# Fitting a minibinder to a Brevundimonas nucleotidyl transferase domain

The surface we are looking at centres on one helix of the target, where exposed greasy side chains give way to acidic ones, along with the loop leading into it and a neighbouring strand. It belongs to a polymerase nucleotidyl transferase domain-containing protein from Brevundimonas.

Here is the target: MDRPQTLLDQALAAVREERPTARALGVELIGIVGSVARGEARADSDVDIVYDVVGRPTLFDLGAIVVELEDRLGRPVDLIGREAMKPDRWAYMGRDLVVA

And here is our starting minibinder, 88 residues long: NIIIEILRKFLIYSRKEVAKAIIILIILIEILEKRGDEESKKIVKMLKRLLRIAKKLLEQFEENEENEEEEEDEDEEEFRRLRRRRRQ

Co-folded model of the target and the binder:
């Protein structure tokens, strides 16, 4: 049996699996940032997932995406809008980005 | 469900819409928590998750506006000097 995947591996898989559904709602899931991407996640860490807006998603649409991602991962998920960040902020936060 | 239909109106690209959604979510949660039946508890769980999402979105808008305002204040002052002739 292969070793269990890391939380980062699990998060990348969850993003890839959810991507078509999210895209149909106008959300393009990009990848993972934060402590999970750095390999520093604790037992209570959220999974920080970056997205772009490619349509007209509503708050309810984001909620549905979060629920599905949390169900896959068994822990809280935060969605982070890449386009809402200034370039300097994104340069800092995105340095950890692991693209799914 | 009327609650879901109300929530489907709030687009995530507008700070004003997200701020309205937060207010409505807080009110709905309070009303439904007072009812306390099992159906209301399920709805409250969903609403609290949406409230967390909306608060995170609002934080992102506020952070960007603070930075933009600092940079735009200098550019906006110059832009206003150039534009005032067009309005007058």
């Amino acid at each position: 049996m292969d070793r269990p995947q890391t939380l980062l591996d699990q998060a990348l898989a969850a993003v890839r699996e959810e991507r078509p559904t999210a895209r149909a709602l106008g959300v393009e899931l990009i990848g993972i940032v934060g402590s999970v991407a750095r390999g520093e996640a604790r037992a209570d860490s959220d999974v920080d997932i970056v997205y772009d807006v490619v349509g007209r998603p509503t708050l309810f649409d984001l909620g549905a995406i979060v629920v599905e991602l949390e169900d896959r991962l068994g822990r809280p998920v935060d969605l982070i809008g890449r386009e809402a960040m200034k370039p300097d902020r994104w340069a800092y936060m995105g340095r950890d980005l692991v693209v799914a | 469900n009327i609650i879901i239909e109300i929530l489907r109106k709030f687009l995530i690209y507008s700070r004003k819409e997200v701020a309205k959604a937060i207010i409505i979510l807080i009110i709905l949660i309070e009303i439904l928590e007072k009812r306390g039946d099992e159906e209301s508890k399920k709805i409250v769980k969903m609403l609290k998750r949406l409230l967390r999402i909306a608060k995170k979105l609002l934080e992102q808008f506020e952070e960007n506006e603070e930075n933009e305002e600092e940079e735009e204040d200098e550019d906006e002052e110059e832009f206003r000097r150039l534009r005032r002739r067009r309005r007058q």

The binder's first helix, the loop after it and its third helix cover a patch around target Leu59 and Phe60, reaching out to Glu70, Asp78 and Arg89. No experiment backs what follows: structures and binding outcomes alike are predictions. In each round, a script makes substitutions in the best binder so far, the incumbent, and we compare the two.

## 1. Ile53→Asn + Lys56→Arg

We begin in the binder's third helix, where Ile53 rests against target Leu59, Leu62 and Val66, and Lys56 forms a salt bridge with target Asp78. The binder is altered by Ile53→Asn + Lys56→Arg, and its predicted grip loosens, so we keep the starting design.

The variant cannot be placed reliably. Arginine retains the charge, making a polar asparagine among greasy neighbours the likelier culprit.

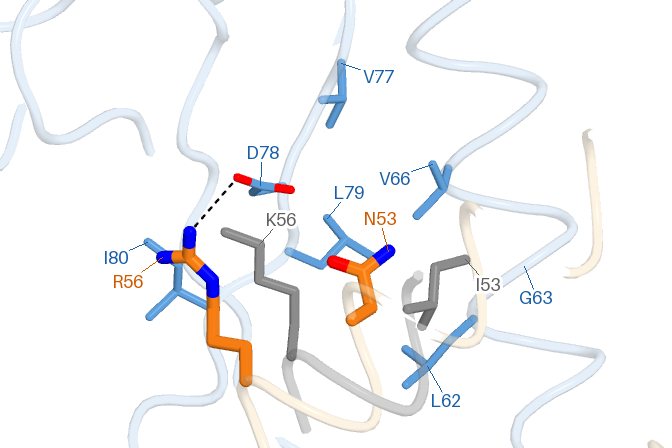
Ile53→Asn + Lys56→Arg near target Leu62, Val66 and Asp78, with old side chains gray, new ones orange and target residues blue. Throughout, dashed lines are the polar contacts of just the one model drawn; the description keeps to bonds found in a majority of the models.

## 2. Ile53→Val

Now we change only the isoleucine touching those three hydrophobic target residues. The computed consequence of Ile53→Val is roughly preserved binding, and the incumbent stays.

Valine gives up target Leu59 but meets Leu62, Gly63 and Val66. Apparently a smaller side chain will do here if it remains nonpolar.

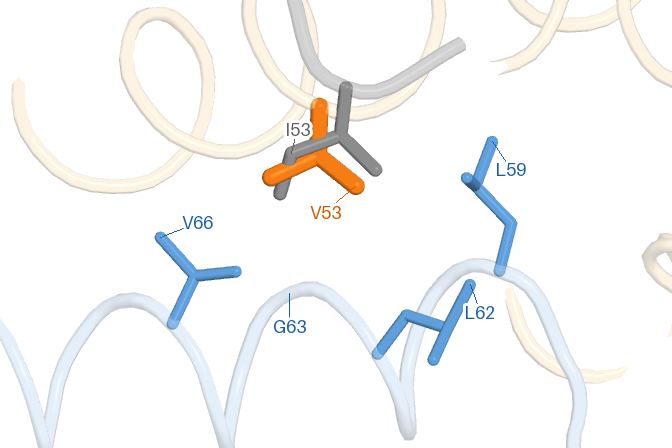
Ile53→Val beside target Leu59, Leu62, Gly63 and Val66.

## 3. Arg8→Asn

Arg8, in the binder's first helix, lies against target Phe60. Arg8→Asn leaves predicted binding about as it is, and we do not keep it.

Asparagine still touches Phe60 and adds a hydrogen bond to target Thr58, while binder Ile53 loses target Leu59. These may simply cancel.

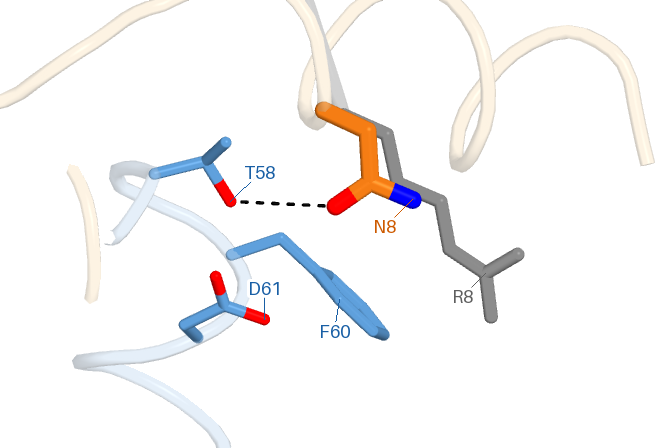
Arg8→Asn beside target Thr58, Phe60 and Asp61.

## 4. Ile12→Ser + Tyr13→Leu

In the binder's loop, Ile12 nestles among target Tyr51, Pro57, Thr58, Leu59 and Leu62, while Tyr13 has no consistent partner. Seemingly, the Ile12→Ser + Tyr13→Leu variant's predicted affinity is lower than the incumbent's, so we drop it.

No dependable binding arrangement emerges. Small, polar serine probably cannot fill isoleucine's place, though either substitution could contribute.

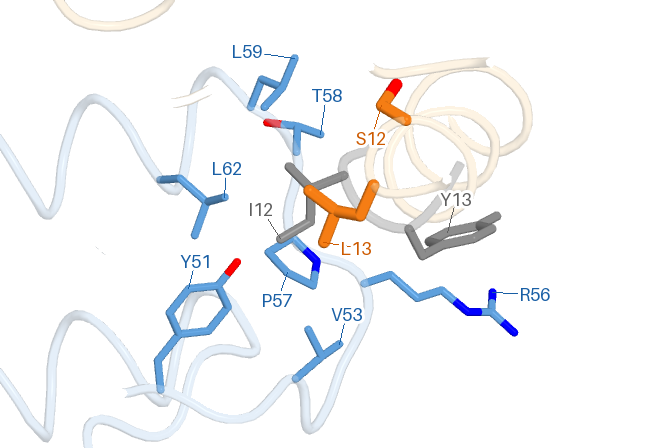
Ile12→Ser + Tyr13→Leu near target Tyr51, Pro57, Leu59 and Leu62.

## 5. Lys56→Asn

We return to binder Lys56 and its salt bridge with target Asp78. Lys56→Asn is expected to leave affinity essentially intact, and the incumbent remains.

Asparagine only grazes Asp78, but binder Arg52 takes over the salt bridge, which may explain why the lysine is dispensable.

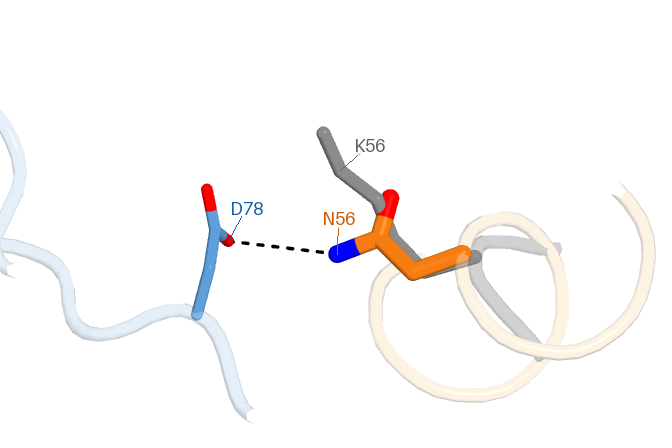
Lys56→Asn beside target Asp78.

## 6. Ala21→Gln

Ala21, in the binder's second helix, just brushes target Leu59. With Ala21→Gln, the predictions say, the binder may well bind more avidly. This becomes the incumbent.

Glutamine hardly touches Leu59 either. Elsewhere, binder Leu7 gains contact with target Phe60 and binder Phe10 with Leu59, while contacts with target Tyr51 and Met85 lapse. The benefit looks indirect, perhaps a reseating of the first helix.

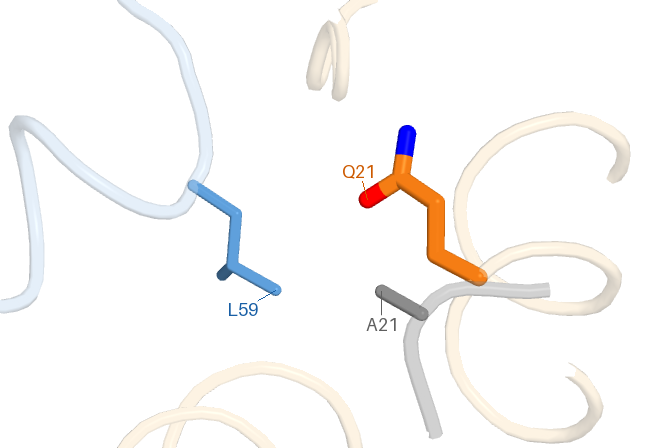
Ala21→Gln near target Leu59.

## 7. Phe10→Asn

Phe10, ending the binder's first helix, leans on target Leu59 and shares a backbone hydrogen bond with it. We alter the binder by Phe10→Asn, and its modelled grip slackens. We keep the phenylalanine.

The variant's placement is uncertain. Asparagine could make the same backbone bond, so the ring probably matters, either covering Leu59 or holding the backbone in position.

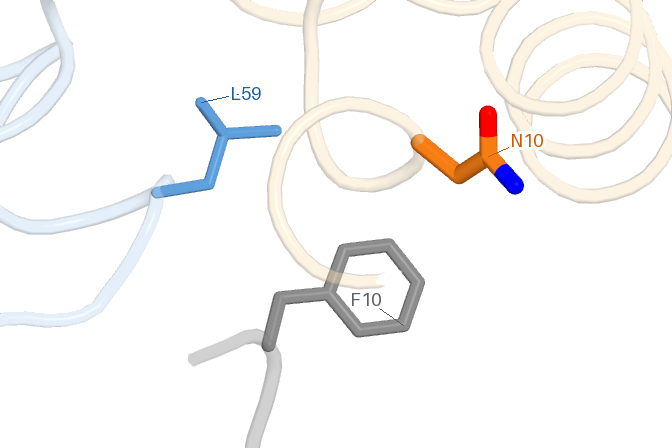
Phe10→Asn near target Leu59, with the variant laid onto the earlier design's pose.

## 8. Leu25→His

Leu25, in the binder's second helix, makes only glancing contact with target Leu59. The predicted consequence of Leu25→His is greatly weakened binding, and we discard it.

There is no trustworthy complex to inspect, and so slight a contact hardly explains the loss. Perhaps the polar ring disturbs the binder's own core.

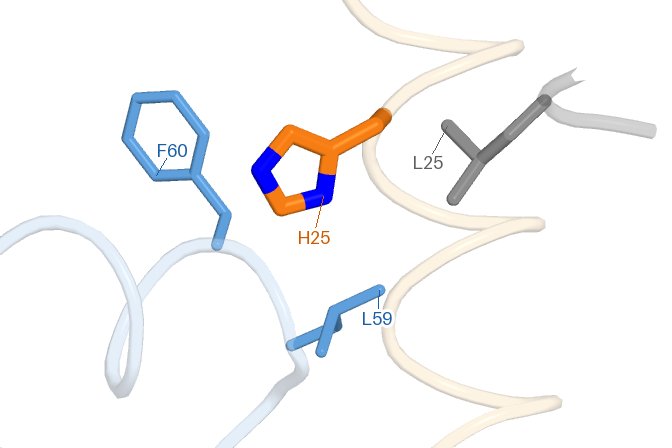
Leu25→His near target Leu59 and Phe60, with the variant laid onto the earlier design's pose.

## 9. Phe61→Ala + Asn64→Asp

Far along the binder's third helix, Phe61 touches target Ala84 and Asn64 skims target Lys86. Phe61→Ala + Asn64→Asp weakens computed binding, so the incumbent holds.

Again the binder finds no convincing position. An aspartate near a lysine ought to be agreeable, which casts suspicion on the missing ring, but we cannot separate the two.

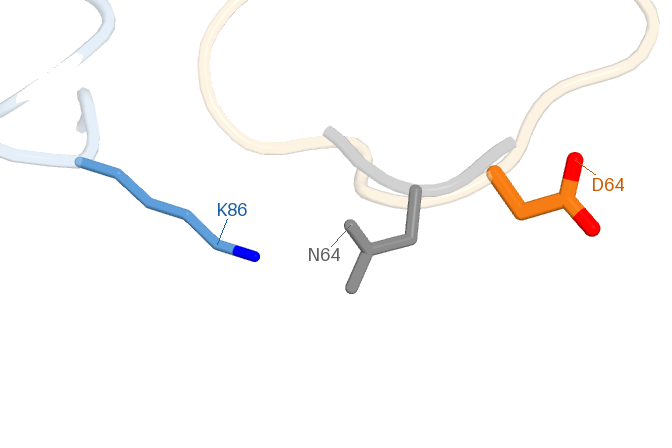
Asn64→Asp beside target Lys86.

## 10. Leu11→Phe

Back in the binder's loop, Leu11 scarcely reaches target Thr58. The Leu11→Phe variant's predicted affinity appears higher than the incumbent's, and we carry it forward.

The ring lies against both Arg56 and Thr58 of the target. Its broad face presumably covers surface that leucine leaves open.

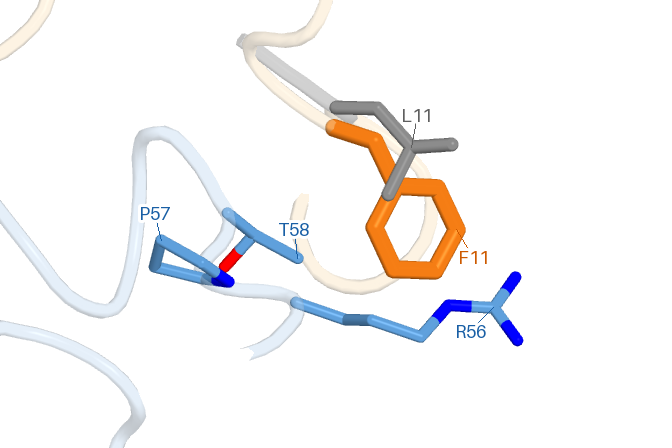
Leu11→Phe beside target Arg56, Pro57 and Thr58.

## 11. Met46→Ile + Leu50→Thr

These residues sit a turn apart in the binder's third helix. Both touch target Phe60, and Leu50 also touches target Leu59. Met46→Ile + Leu50→Thr is expected to raise affinity greatly, giving us a new incumbent.

Ile46 reaches target Phe60, Gly63 and Ala64, Thr50 keeps leucine's partners, and the binder settles differently. Its Arg8 gains a backbone hydrogen bond to target Thr58 and a salt bridge with target Asp61. Binder Phe11 leaves Thr58 and takes over from Phe10 the backbone bond to Leu59.

Shorter side chains may let the helices nest more closely, although neither substitution can claim the credit alone.

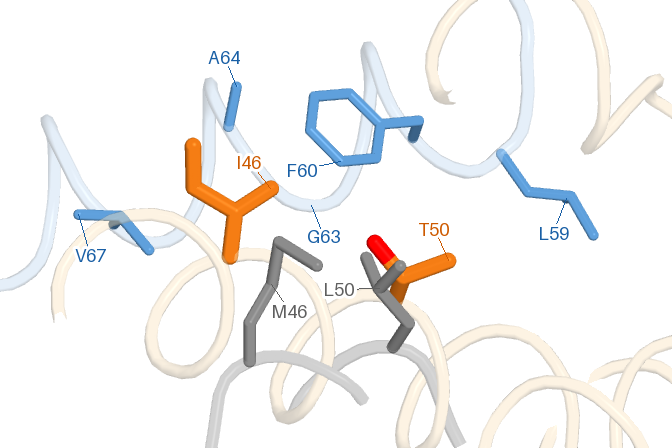
Met46→Ile + Leu50→Thr against target Leu59, Phe60, Gly63 and Ala64.

## 12. Thr50→Glu

Binder Thr50 now sits against target Leu59 and Phe60. With Thr50→Glu, the modelled binder may well bind far less avidly. Threonine stays.

Glutamate keeps both contacts and even hydrogen-bonds to Phe60's backbone. But the binder moves: Arg8 loses its bonds to target Thr58 and Asp61, and the backbone bond to Leu59 reverts to Phe10. A longer, charged side chain probably fits poorly in this greasy spot.

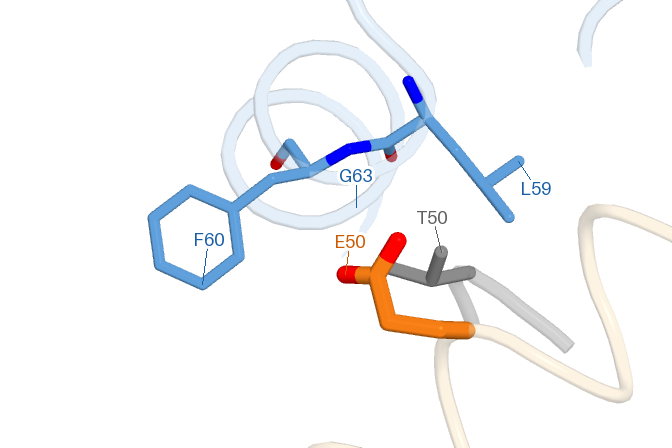
Thr50→Glu beside target Leu59, Phe60 and Gly63.

## 13. Gln21→Ile

Binder Gln21 still lies at the very fringe of target Leu59. The binder is altered by Gln21→Ile, and its predicted grip loosens sharply, so glutamine remains.

Isoleucine makes real contact with Leu59, yet the binder shifts, losing the backbone bonds from its Arg8 and Phe11, and Tyr13's contact with target Leu62. The local gain seems to cost the wider fit.

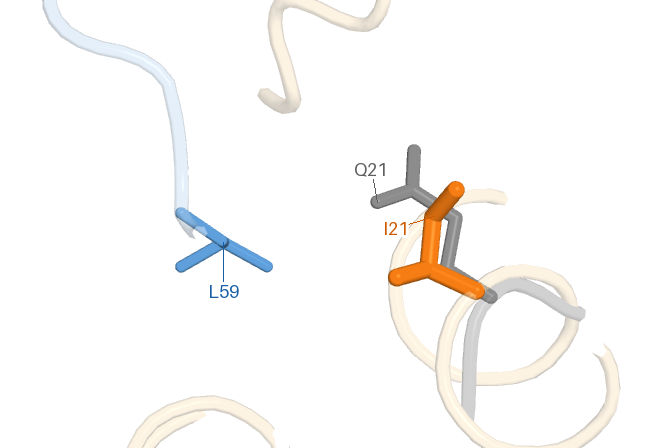
Gln21→Ile beside target Leu59.

## 14. Tyr13→Asp + Lys56→His

In the incumbent, binder Tyr13 covers target Leu59 and Leu62, while binder Lys56 only grazes target Asp78. The computed consequence of Tyr13→Asp + Lys56→His is much weaker binding, and we reject the pair.

Histidine is just as marginal as the lysine. Aspartate forms a salt bridge with target Arg56 but abandons the leucines, and the bonds from binder Arg8 and Phe11 break. Since position 56 tolerated asparagine earlier, losing tyrosine is the likelier cause.

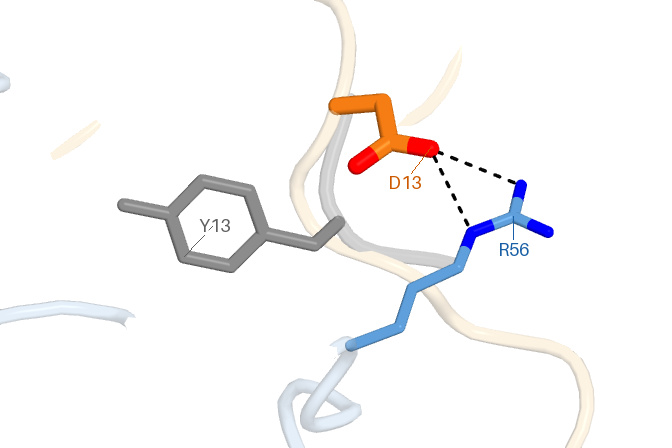
Tyr13→Asp near target Arg56, with the old binder laid onto the new pose.

## 15. Tyr13→Met + Arg49→Val

Here the same leucine-covering tyrosine changes alongside binder Arg49, which stretches over target Gly63, Val66 and Val67 to a salt bridge with Glu70. Tyr13→Met + Arg49→Val strongly weakens predicted binding. The incumbent stands.

Methionine finds no lasting partner, and valine keeps the nonpolar contacts without the bridge. Binder Ile12 moves onto the target's leucines, but Arg8 and Phe11 again lose their bonds. Either substitution could be responsible.

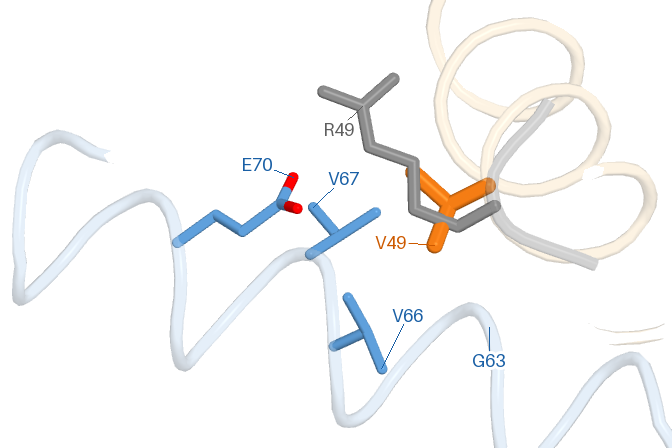
Arg49→Val beside target Gly63, Val66, Val67 and Glu70.

## 16. Arg52→Ile

Arg52, in the binder's third helix, pairs with target Glu70 and hydrogen-bonds to the backbone of target Val77. Seemingly, the Arg52→Ile variant's predicted affinity is about the same as the incumbent's, and we leave it aside.

Isoleucine makes no regular contact at all. Perhaps arginine's bonds add little because binder Arg49 also serves Glu70.

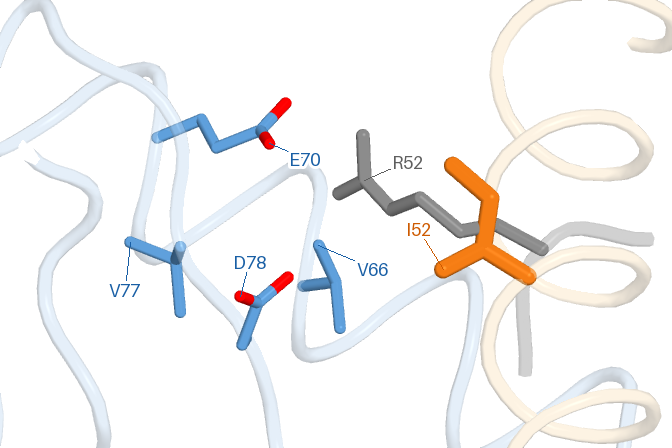
Arg52→Ile near target Val66, Glu70, Val77 and Asp78.

## 17. Lys42→Arg

Lys42, early in the binder's third helix, does not consistently touch the target. Lys42→Arg is expected to leave affinity about where it is, and is not adopted.

Arginine finds no partner either, so we have exchanged like charges away from the interface.

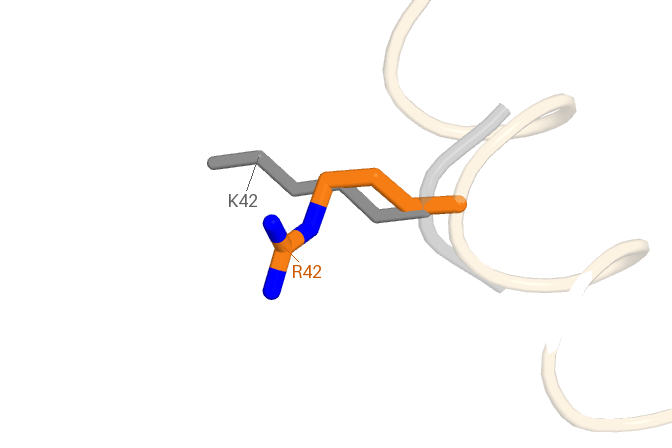
Lys42→Arg, with no target residue close enough to be drawn.

## 18. Ile4→Glu + Arg49→Tyr

Ile4, in the binder's first helix, rests on target Phe60, and binder Arg49 bridges to target Glu70. With Ile4→Glu + Arg49→Tyr, the predictions suggest the binder may well bind much less avidly. We keep the incumbent.

Glutamate all but leaves Phe60. Tyrosine retains arginine's nonpolar contacts but offers Glu70 only a hydrogen bond. Uncovering the ring and losing the charge pair could both hurt.

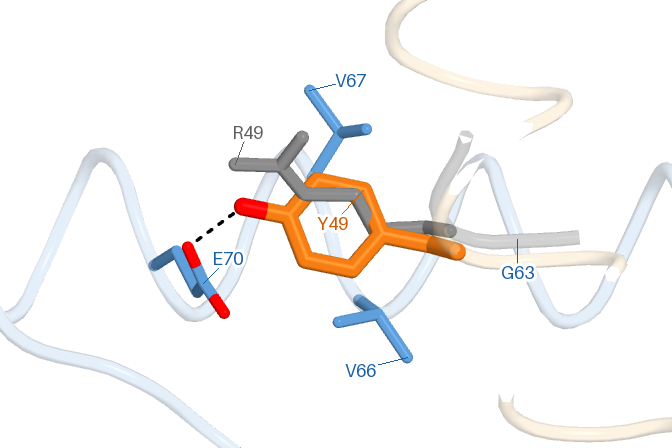
Arg49→Tyr beside target Gly63, Val66, Val67 and Glu70.

## 19. Ile4→Glu + Ile46→Tyr

Binder Ile4 and Ile46 both touch target Phe60, and Ile46 also meets target Gly63 and Ala64. We alter the binder by Ile4→Glu + Ile46→Tyr, and its computed grip becomes far looser. The incumbent is unchanged.

The variant has no well-defined placement. Tyrosine may be too bulky against the target helix, and glutamate is a poor companion for Phe60, but neither is tested alone.

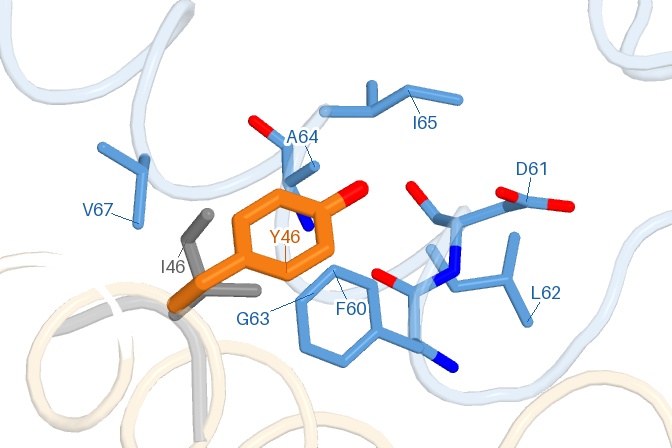
Ile46→Tyr near target Phe60, Gly63 and Ala64, with the variant laid onto the earlier design's pose.

## What this target wants

Our best design comes from round 11 and carries Leu11→Phe + Ala21→Gln + Met46→Ile + Leu50→Thr. It is predicted to bind far better than the start, with a confidently modelled interface.

Here is its sequence: NIIIEILRKFFIYSRKEVAKQIIILIILIEILEKRGDEESKKIVKILKRTLRIAKKLLEQFEENEENEEEEEDEDEEEFRRLRRRRRQ

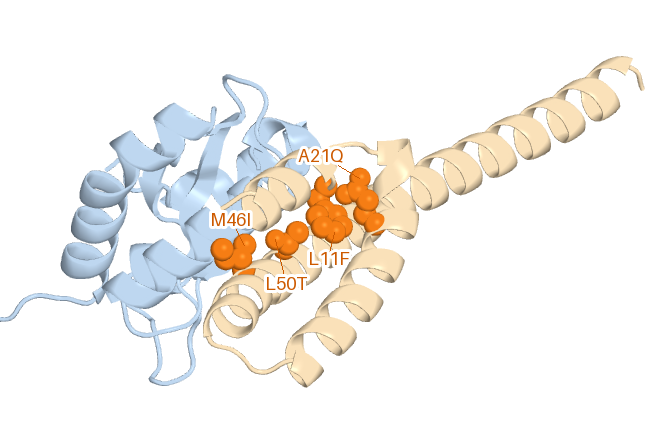
The whole final complex, target pale blue and binder pale orange, with side chains that differ from the start as orange spheres.

The predictions favor a close, largely nonpolar fit around target Leu59, Phe60 and Leu62. The binder surrounds Phe60 with Ile4, Leu7, Leu47 and the compact pair Ile46 and Thr50. Its Tyr13 covers the leucines, and position 53 suits isoleucine or valine. Aromatic rings are favored at binder positions 10 and 11, with glutamine at 21 and leucine at 25 in apparently supporting roles.

Around that centre, the predictions favor backbone bonds from binder Arg8 to target Thr58 and from binder Phe11 to target Leu59, both missing in several much poorer variants. Positive side chains meet the target's acids: binder Arg8 pairs with Asp61, Lys45 with Asp71, and Arg49 with Glu70. Both replacements of Arg49 fare badly, though each has a companion substitution, whereas binder positions 42, 52 and 56 each accept a single change.

What the predictions disfavor is charge against the greasy patch, as at binder position 50 and probably 4, and possibly bulk at 46. Above all, avoid adding one attractive contact at the expense of how the whole binder sits.